The target is RanGAP1, the GTPase-activating protein, in a form from Endopterygota whose sequence may be a single domain. Every structure here is computed, and every change in binding is a model's score of a predicted interface, not a measurement.

Target sequence: MSNFDLNTLTSALGEAPAKTGVTFLGKALKWETEAGAKELIDAIDACSSLQFLNLEGNTLGVEAAQGIAKALEKHPELKEALWKDLFTGRMKTEIPIALKAMGQGMITAGAQLTVLDCSDNALGPNGMTGLVDLLQSTACYTLQKFLRSYQRA
Starting binder sequence: GKEIYNLGETEEEIRKNAELYKWFRPWFEKKIKEAYGDKLTEEEKEKMVRENFMIYLILKNVFGIEDPQQ

Predicted starting complex, target first:
């Protein structure tokens, strides 16, 4: 019961045309501060229809997360938060703080998420505390796919 | 990808989660009404209840909560 995927129930949504969004997939960037994340924040601000945000394969610190979260407040249209492998090398104590900031940004925006992918972040109970408010908020009432497991090798 | 929700692997687990669903459903339908009023169809409402019950079970299992709570 670690993950669920209701894709068999999402056929009407899954047939949608190409989505618009922002991806920094696999760039191996280290976002420490808001200033250090300026390129990403500017891309988010410039995206008029942010349907997805893919940050997979980078690392996110608390101060950068707070800046990114503020940018997300402007995007109630966000549907897919793709944050797989986003905390490699981060201290276990900072991960829930960064996740909580990101989640609060989406809650404040009034987002209606369909996908939240937090896999490959080795989230235990401590890391999951960062997601509780988001998962229990109206932003996740429409959630169809939630991934949190560590599949590693 | 399962269309019907999976209540568990063992008969004891299935029975326990079925009991949790009985209190969860009316509680969560109240949350849906607070958030959406009467805008959802019965099909949309049922889907939303099931999806959020899965979220509830995940949170319960992660934190080891055995009793129904708010």
């Amino acid at each position: 019961m670690s993950n669920f995927d209701l894709n068999t129930l999402t056929s009407a949504l899954g047939e949608a045309p190409a989505k618009t969004g922002v991806t920094f997939l696999g760039k191996a960037l280290k976002w420490e501060t808001e200033a250090g994340a300026k390129e990403l924040i500017d891309a988010i601000d410039a995206c008029s229809s942010l349907q997805f945000l893919n940050l997979e394969g980078n690392t996110l610190g608390v101060e950068a997360a707070q800046g990114i979260a503020k940018a997300l407040e402007k995007h109630p249209e966000l549907k897919e938060a793709l944050w797989k492998d986003l905390f490699t090398g981060r201290m276990k104590t900072e991960i829930p703080i960064a996740l909580k900031a990101m989640g609060q940004g989406m809650i404040t925006a009034g987002a209606q998420l369909t996908v939240l992918d937090c896999s490959d972040n080795a989230l235990g109970p401590n890391g999951m505390t960062g997601l509780v408010d988001l998962l229990q908020s109206t932003a996740c009432y429409t959630l169809q796919k939630f991934l949190r497991s560590y599949q590693r090798a | 990808g399962k269309e019907i929700y999976n209540l568990g692997e063992t008969e004891e687990e299935i029975r326990k989660n079925a009991e949790l669903y009985k209190w969860f459903r009316p509680w969560f339908e109240k949350k849906i009404k607070e958030a959406y009023g009467d805008k959802l169809t019965e099909e949309e409402k049922e889907k939303m209840v099931r999806e959020n019950f899965m979220i509830y079970l995940i949170l319960k299992n992660v934190f080891g909560i055995e009793d129904p709570q708010q």

## Round 1: positions 7 and 63

Two edits are made together in the binder: L to M at position 7, in a loop near the start of the chain, and F to Q at position 63, near the end of the third helix. The first swaps one greasy side chain for another. The second replaces an aromatic ring with a polar amide. The baseline, here the starting design, has no pose the model trusts, so neither old residue can be assigned a partner on the target.

When the pair is introduced into the baseline, predicted binding to the target declines, and the baseline stays as it was. The new pose is equally uncertain. Losing the ring at position 63 may matter, but the two edits are not separated.

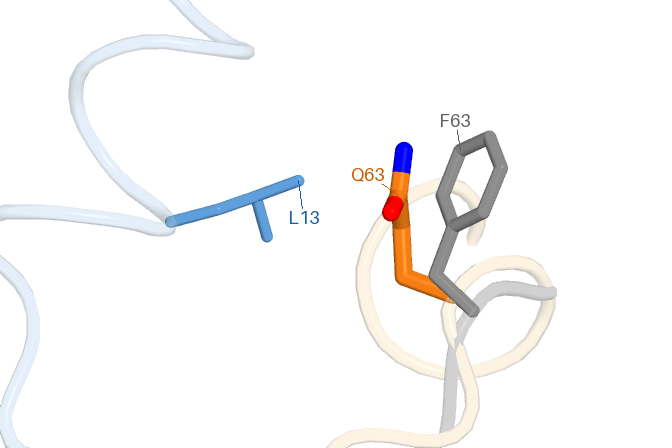
F to Q at position 63 of the binder, with target residue L13; the old side chain is gray, the new one orange and the target blue, and the old binder is laid onto the new pose. These views use one predicted model apiece and draw its polar contacts as dashes; the text counts only contacts that most of the models share.

## Round 2: positions 2 and 28

K to R at position 2 keeps a positive charge in the binder's opening loop. F to I at position 28, in the second helix, exchanges a flat aromatic ring for a branched aliphatic chain. What K2 and F28 touch in the baseline is still unresolved.

The double variant's predicted affinity for the target decreases, and neither edit is carried forward. No reliable contacts emerge to explain this. Since position 2 keeps its charge, the lost ring at position 28 is the larger chemical change, though that alone does not prove it responsible.

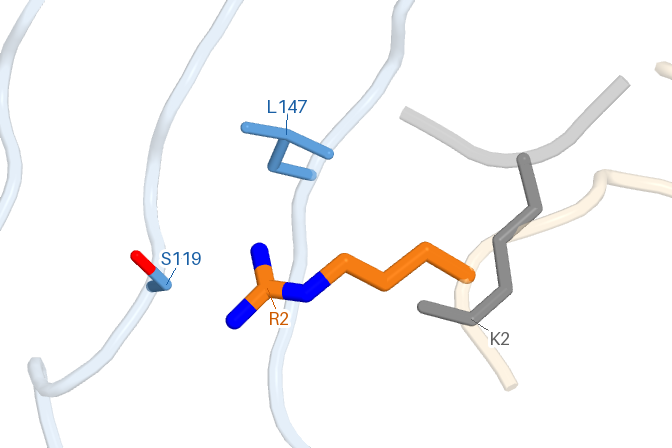
K to R at position 2 of the binder, with target residues S119 and L147; the old binder is laid onto the new pose.

## Round 3: positions 55 and 59

Both edits fall in the binder's third helix, one helical turn apart: I to L at position 55 and L to T at position 59. The first only reshapes a greasy side chain. The second shortens one and adds a hydroxyl. The baseline offers no dependable contacts for either.

Against the baseline, the pair is predicted to leave a poorer binder, so I55 and L59 remain. The pose is no clearer than before. One plausible reason is that threonine gives up greasy surface that leucine supplied, but the contribution of position 55 cannot be told apart.

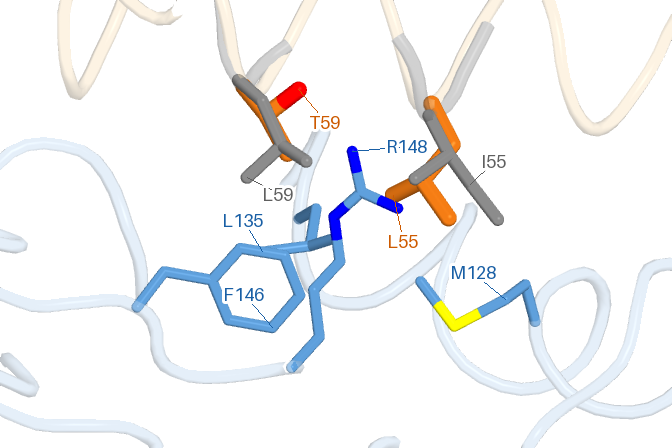
I to L at position 55 and L to T at position 59 of the binder, with target residues M128, L135, F146 and R148; the old binder is laid onto the new pose.

## Round 4: positions 28 and 47

F to M at position 28 puts a flexible, unbranched side chain where the second helix had a ring. K to A at position 47, early in the third helix, removes a long charged side chain and leaves a methyl group. The baseline's placement on the target is still too uncertain to say what F28 or K47 meets.

If both edits are made, the model expects the binder to bind the target worse, and the baseline is kept. With no trustworthy contacts before or after, the result cannot be traced to an interaction. It does show a second replacement of F28 arriving with a loss.

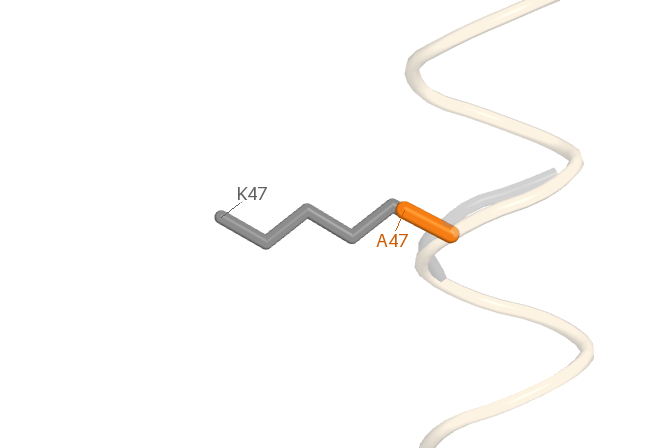
K to A at position 47 of the binder, with no target residue close enough to be drawn; the old binder is laid onto the new pose.

## Round 5: positions 28 and 58

F to M at position 28 returns, now beside I to V at position 58 in the third helix. The valine is still greasy and branched but one carbon smaller than isoleucine. Neither original residue has an established partner on the target.

Predicted binding of this binder to the target, given the two edits, drops. The baseline does not change. The interface remains unresolved, so the most that can be suggested is that less greasy bulk at position 58, a missing ring at position 28, or both are unwelcome.

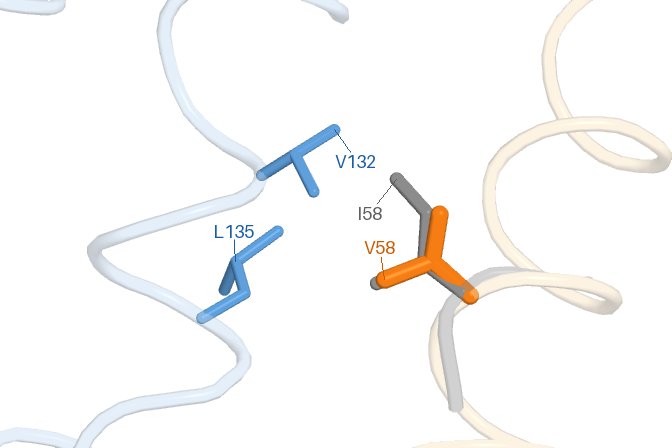
I to V at position 58 of the binder, with target residues V132 and L135; the old binder is laid onto the new pose.

## Round 6: positions 52 and 63

N to D at position 52, in the middle of the third helix, trades a neutral amide for a negative charge of nearly the same size. F to G at position 63 removes the aromatic side chain altogether. The old contacts of N52 and F63 are unknown at this stage.

The combined effect on predicted binding is detrimental, and both original residues stay. The model gives no firm pose for the variant either. Glycine, like the glutamine tried earlier at position 63, takes away a large greasy surface, which may contribute. The new charge at position 52 is an equally open possibility.

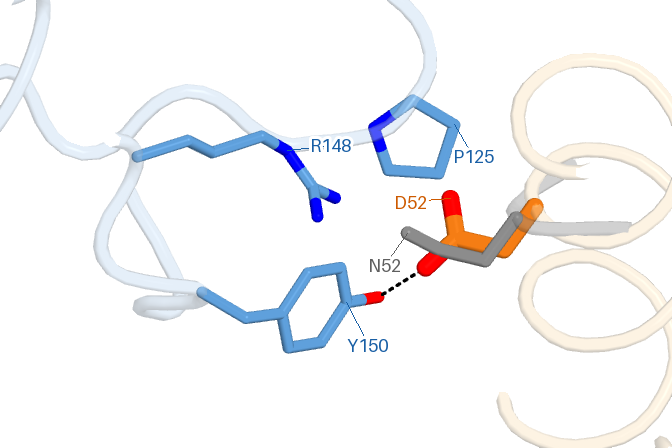
N to D at position 52 of the binder, with target residues P125, R148 and Y150; the old binder is laid onto the new pose.

## Round 7: positions 47 and 54

K to L at position 47 turns a charged side chain into a greasy one. M to Q at position 54 does roughly the reverse, giving a greasy position a polar amide. Both sit in the binder's third helix, and neither K47 nor M54 has a reliable contact in the baseline.

When these edits enter the baseline, predicted binding to the target declines, so they are dropped. No confident contact appears to account for it. The two changes of polarity came together, and this round cannot say which one costs more.

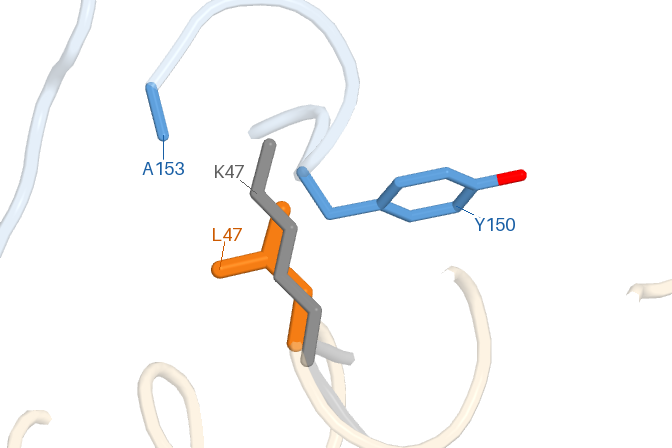
K to L at position 47 of the binder, with target residues Y150 and A153; the old binder is laid onto the new pose.

## Round 8: positions 47 and 63

Here K becomes V at position 47, again exchanging charge for a greasy side chain, and F becomes R at position 63, exchanging a ring for a long, positively charged chain. The baseline still gives no clear view of what either residue faces.

The variant's affinity for the target is predicted to decrease, and the baseline stands. The pose remains doubtful. Across glutamine, glycine and arginine, the common loss at position 63 is the aromatic ring. Across alanine, leucine and valine, the common loss at position 47 is the positive charge. Each edit had company, so both patterns are only suggestive.

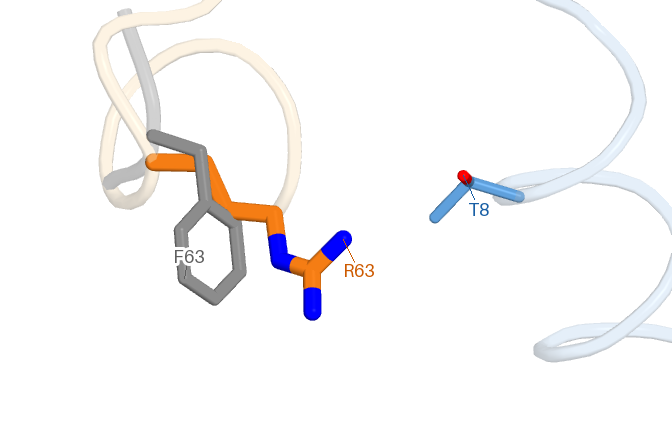
F to R at position 63 of the binder, with target residue T8; the old binder is laid onto the new pose.

## Round 9: positions 36 and 58

Y to H at position 36, toward the end of the second helix, replaces a phenol ring with a smaller, more polar one. I to V at position 58 appears again, trimming a greasy side chain in the third helix. The original contacts of both are undetermined.

Against the baseline, the two edits are predicted to leave a poorer binder. Nothing is carried forward. The contacts do not reveal why, but valine at position 58 has now accompanied a decline twice, with a different partner each time, which is consistent with isoleucine's extra bulk being useful.

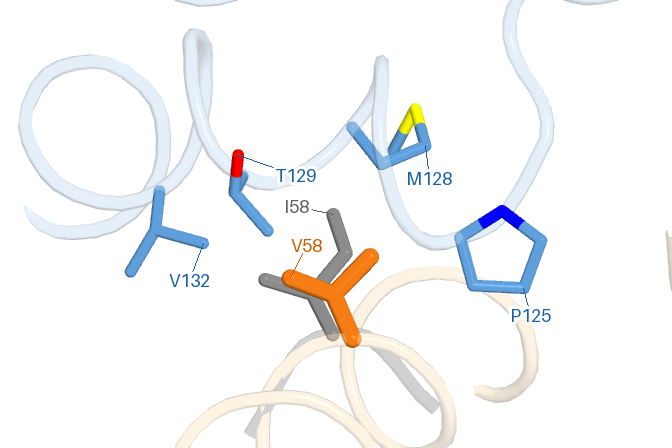
I to V at position 58 of the binder, with target residues P125, M128, T129 and V132; the old binder is laid onto the new pose.

## Round 10: positions 4 and 8

I to V at position 4 is a small trim in the binder's short first strand. G to L at position 8, in the loop just after it, adds a full greasy side chain where there was none. In the baseline, neither residue has a contact the model can vouch for.

If both edits are made, the binder is expected to bind the target far better, and this variant becomes the new baseline. Contacts can now be read: V4 rests against the target's L147, and L8 against its Q144. The added greasy surface at position 8 may help settle the binder, though V4 arrived with it and shares any credit.

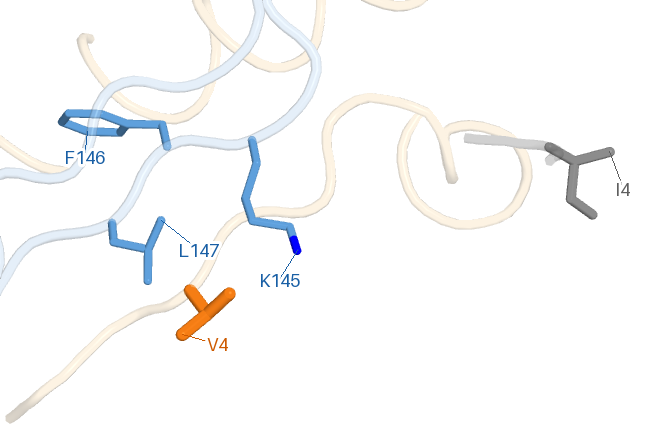
I to V at position 4 of the binder, with target residues K145, F146 and L147; the old binder is laid onto the new pose.

## Round 11: positions 28 and 62

F to M at position 28 is tried on the new baseline, together with V to L at position 62, near the end of the third helix. F28 can now be seen packing against the target's Y141, while V62 sits against P125 and M128.

Predicted binding, given the pair, drops, and F28 and V62 are retained. M28 still packs against Y141. L62 keeps M128, leaves P125 and reaches R148. Methionine lacks the ring that phenylalanine offers Y141, a possible cost, but the contacts alone do not settle which edit is to blame.

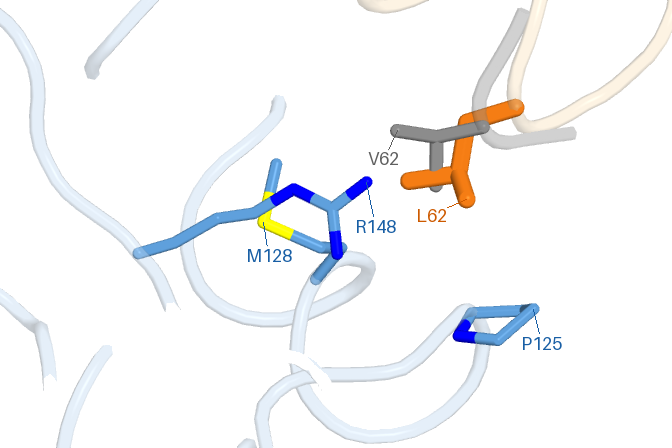
V to L at position 62 of the binder, with target residues P125, M128 and R148.

## Round 12: positions 15 and 56

R to K at position 15, in the first helix, preserves positive charge. Y to K at position 56, in the third helix, replaces an aromatic ring with a charged chain. Neither R15 nor Y56 makes a lasting contact with the target.

The effect on predicted binding is strongly detrimental, and the baseline is unchanged. The new lysines touch nothing steadily either, yet the interface shifts nearby: V62 loses P125 and M128, F63 exchanges T129 for R148, and I65 gains V132. Disturbance of the binder's own packing by a charge at position 56 is one possible cause.

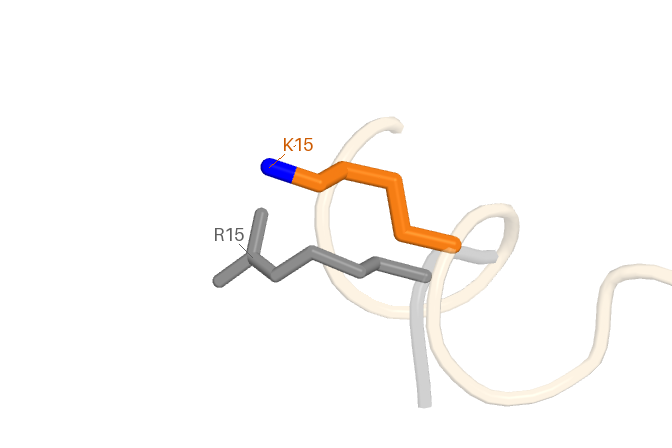
R to K at position 15 of the binder, with no target residue close enough to be drawn.

## Round 13: positions 2 and 15

K to I at position 2 replaces a charged side chain with a greasy one, and R to K at position 15 is repeated. K2 lies near the target's K84, a pairing of like charges, while R15 has no steady contact.

When the two edits are introduced into the baseline, predicted binding declines, and both are discarded. I2 now packs against the target's S149, and K15 still meets nothing. Removing a like-charge pair and gaining a contact would ordinarily look helpful, so the contacts do not explain this result.

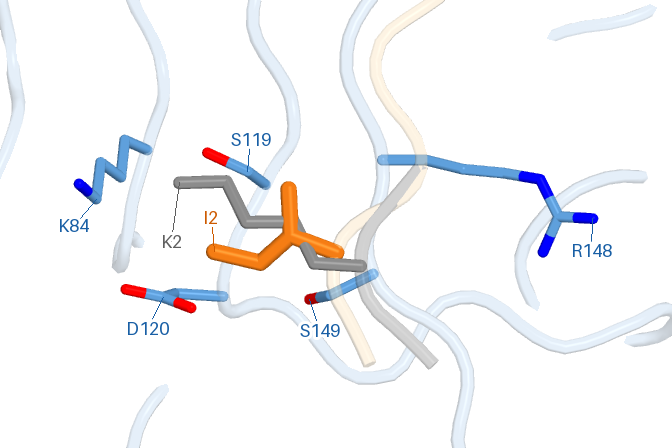
K to I at position 2 of the binder, with target residues K84, S119, D120, R148 and S149.

## Round 14: positions 28 and 48

F to M at position 28 is joined by M to W at position 48, early in the third helix, which installs the bulkiest natural side chain. Both F28 and M48 pack against the target's Y141.

The variant's predicted affinity falls sharply, and the baseline holds. Yet the contacts grow: W48 touches Y141 and T142, M28 stays on Y141, K2 meets S149 and I32 joins at Y141. Tryptophan may be too large for this spot, an inference the contact list neither proves nor excludes. More contacts need not mean stronger predicted binding.

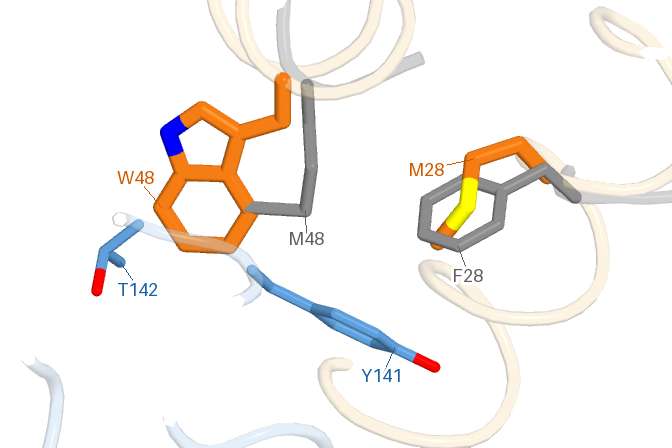
M to W at position 48 and F to M at position 28 of the binder, with target residues Y141 and T142.

## Round 15: positions 51 and 62

E to S at position 51, in the third helix, removes a negative charge and shortens the side chain. V to L at position 62 returns with this new partner. E51 only grazes the target's Y141 and L143, and V62 packs against P125 and M128.

Against the baseline, the pair is predicted to leave a better binder, and it becomes the new baseline. S51 has the same slight contacts as E51. L62 again packs against M128 and R148 instead of P125 and M128. Leucine's longer greasy chain may suit this surface, but the share owed to S51 is unknown.

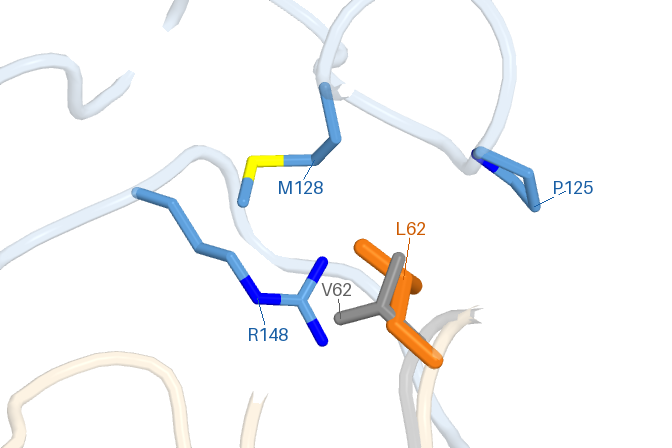
V to L at position 62 of the binder, with target residues P125, M128 and R148.

## Round 16: positions 28 and 70

F to L at position 28 puts a compact aliphatic side chain in the second helix, and Q to M at position 70 changes the last residue of the chain. F28 packs against the target's Y141; Q70 has no steady contact.

With both edits made, the binder is expected to bind the target worse, so the baseline remains. L28 now only brushes Y141, and A35 loses its packing there too. M70 still finds no partner. The likely reason is that leucine gives the tyrosine less to pack against than an aromatic ring does.

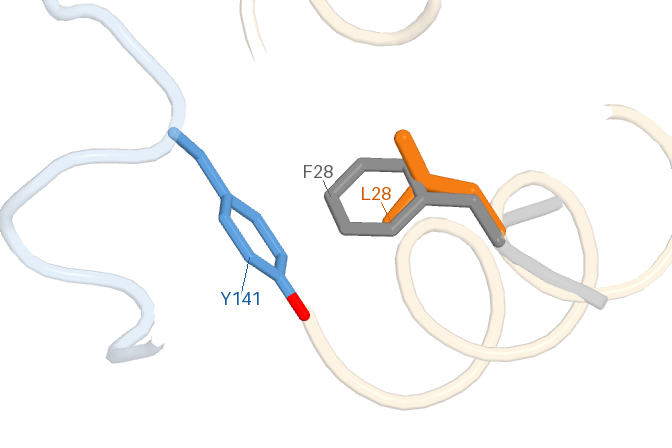
F to L at position 28 of the binder, with target residue Y141.

## Round 17: positions 6 and 59

N to S at position 6 shortens a polar side chain in the first strand, and L to A at position 59 cuts a greasy one in the third helix back to a methyl. N6 lightly touches the target's Q144, while L59 packs against L135 and Q136.

Predicted binding to the target drops heavily, and neither edit is kept. S6 retains the light touch on Q144, but A59 loses both of its partners. The lost greasy contact at position 59 is the likelier cause, in keeping with the earlier decline when threonine stood there.

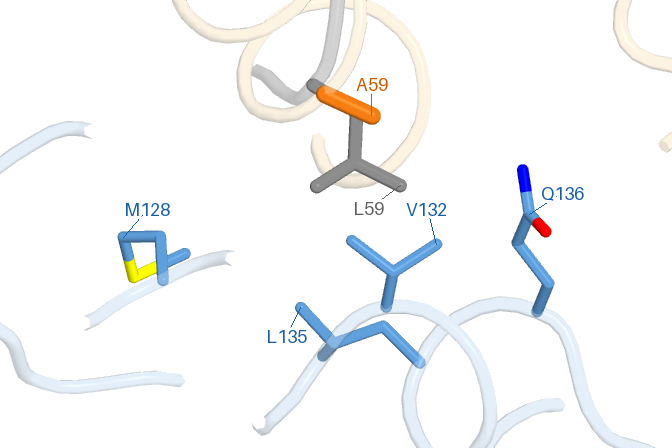
L to A at position 59 of the binder, with target residues M128, V132, L135 and Q136.

## The final design

The best design overall is the baseline set in round 15: the starting binder with V4, L8, S51 and L62. Its interface is predicted with confidence, and its computed binding is far better than the starting design's.

Final binder sequence: GKEVYNLLETEEEIRKNAELYKWFRPWFEKKIKEAYGDKLTEEEKEKMVRSNFMIYLILKNLFGIEDPQQ

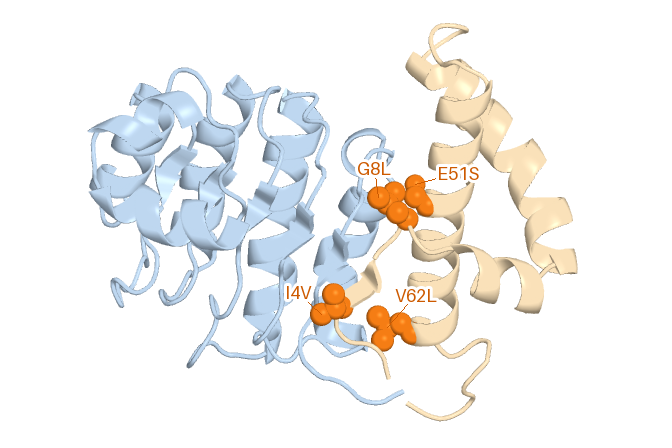
The whole final complex, with the target pale blue, the binder pale orange and the side chains that differ from the start as orange spheres.

## What this target wants from a binder

The predictions favor a binder that engages two neighboring features of the target: the stretch from L143 to R148, and the helical surface running from P125 to Y141.

For the first, the binder's opening segment supplies backbone hydrogen bonds, from E3 to R148, Y5 to F146 and L7 to Q144. Greasy side chains add to them, with V4 on L147 and L8 on Q144. The predictions favor V4 and L8 as a pair; their separate worth is untested.

For the second, the third helix needs a greasy face. I55 packs against L135 and L143, I58 against F146, L59 against L135 and Q136, L62 against M128 and R148, and F63 against P125, M128, T129 and V132. Shrinking position 59 or 58, or removing the ring at 63, always accompanied a predicted loss. Leucine at 62 appeared in one better and one worse pair, so its support is conditional.

Y141 is met by F28, A35, M48 and N52, whose side chain also hydrogen-bonds to the tyrosine's backbone. An aromatic residue at position 28 is favored: isoleucine, methionine and leucine all came with losses. Tryptophan at 48 and aspartate at 52 are best avoided, though each was tried only once and in company.

Residues away from the target deserve caution too. Replacing K47, or placing lysine at 56, came with predicted losses that no direct contact explains.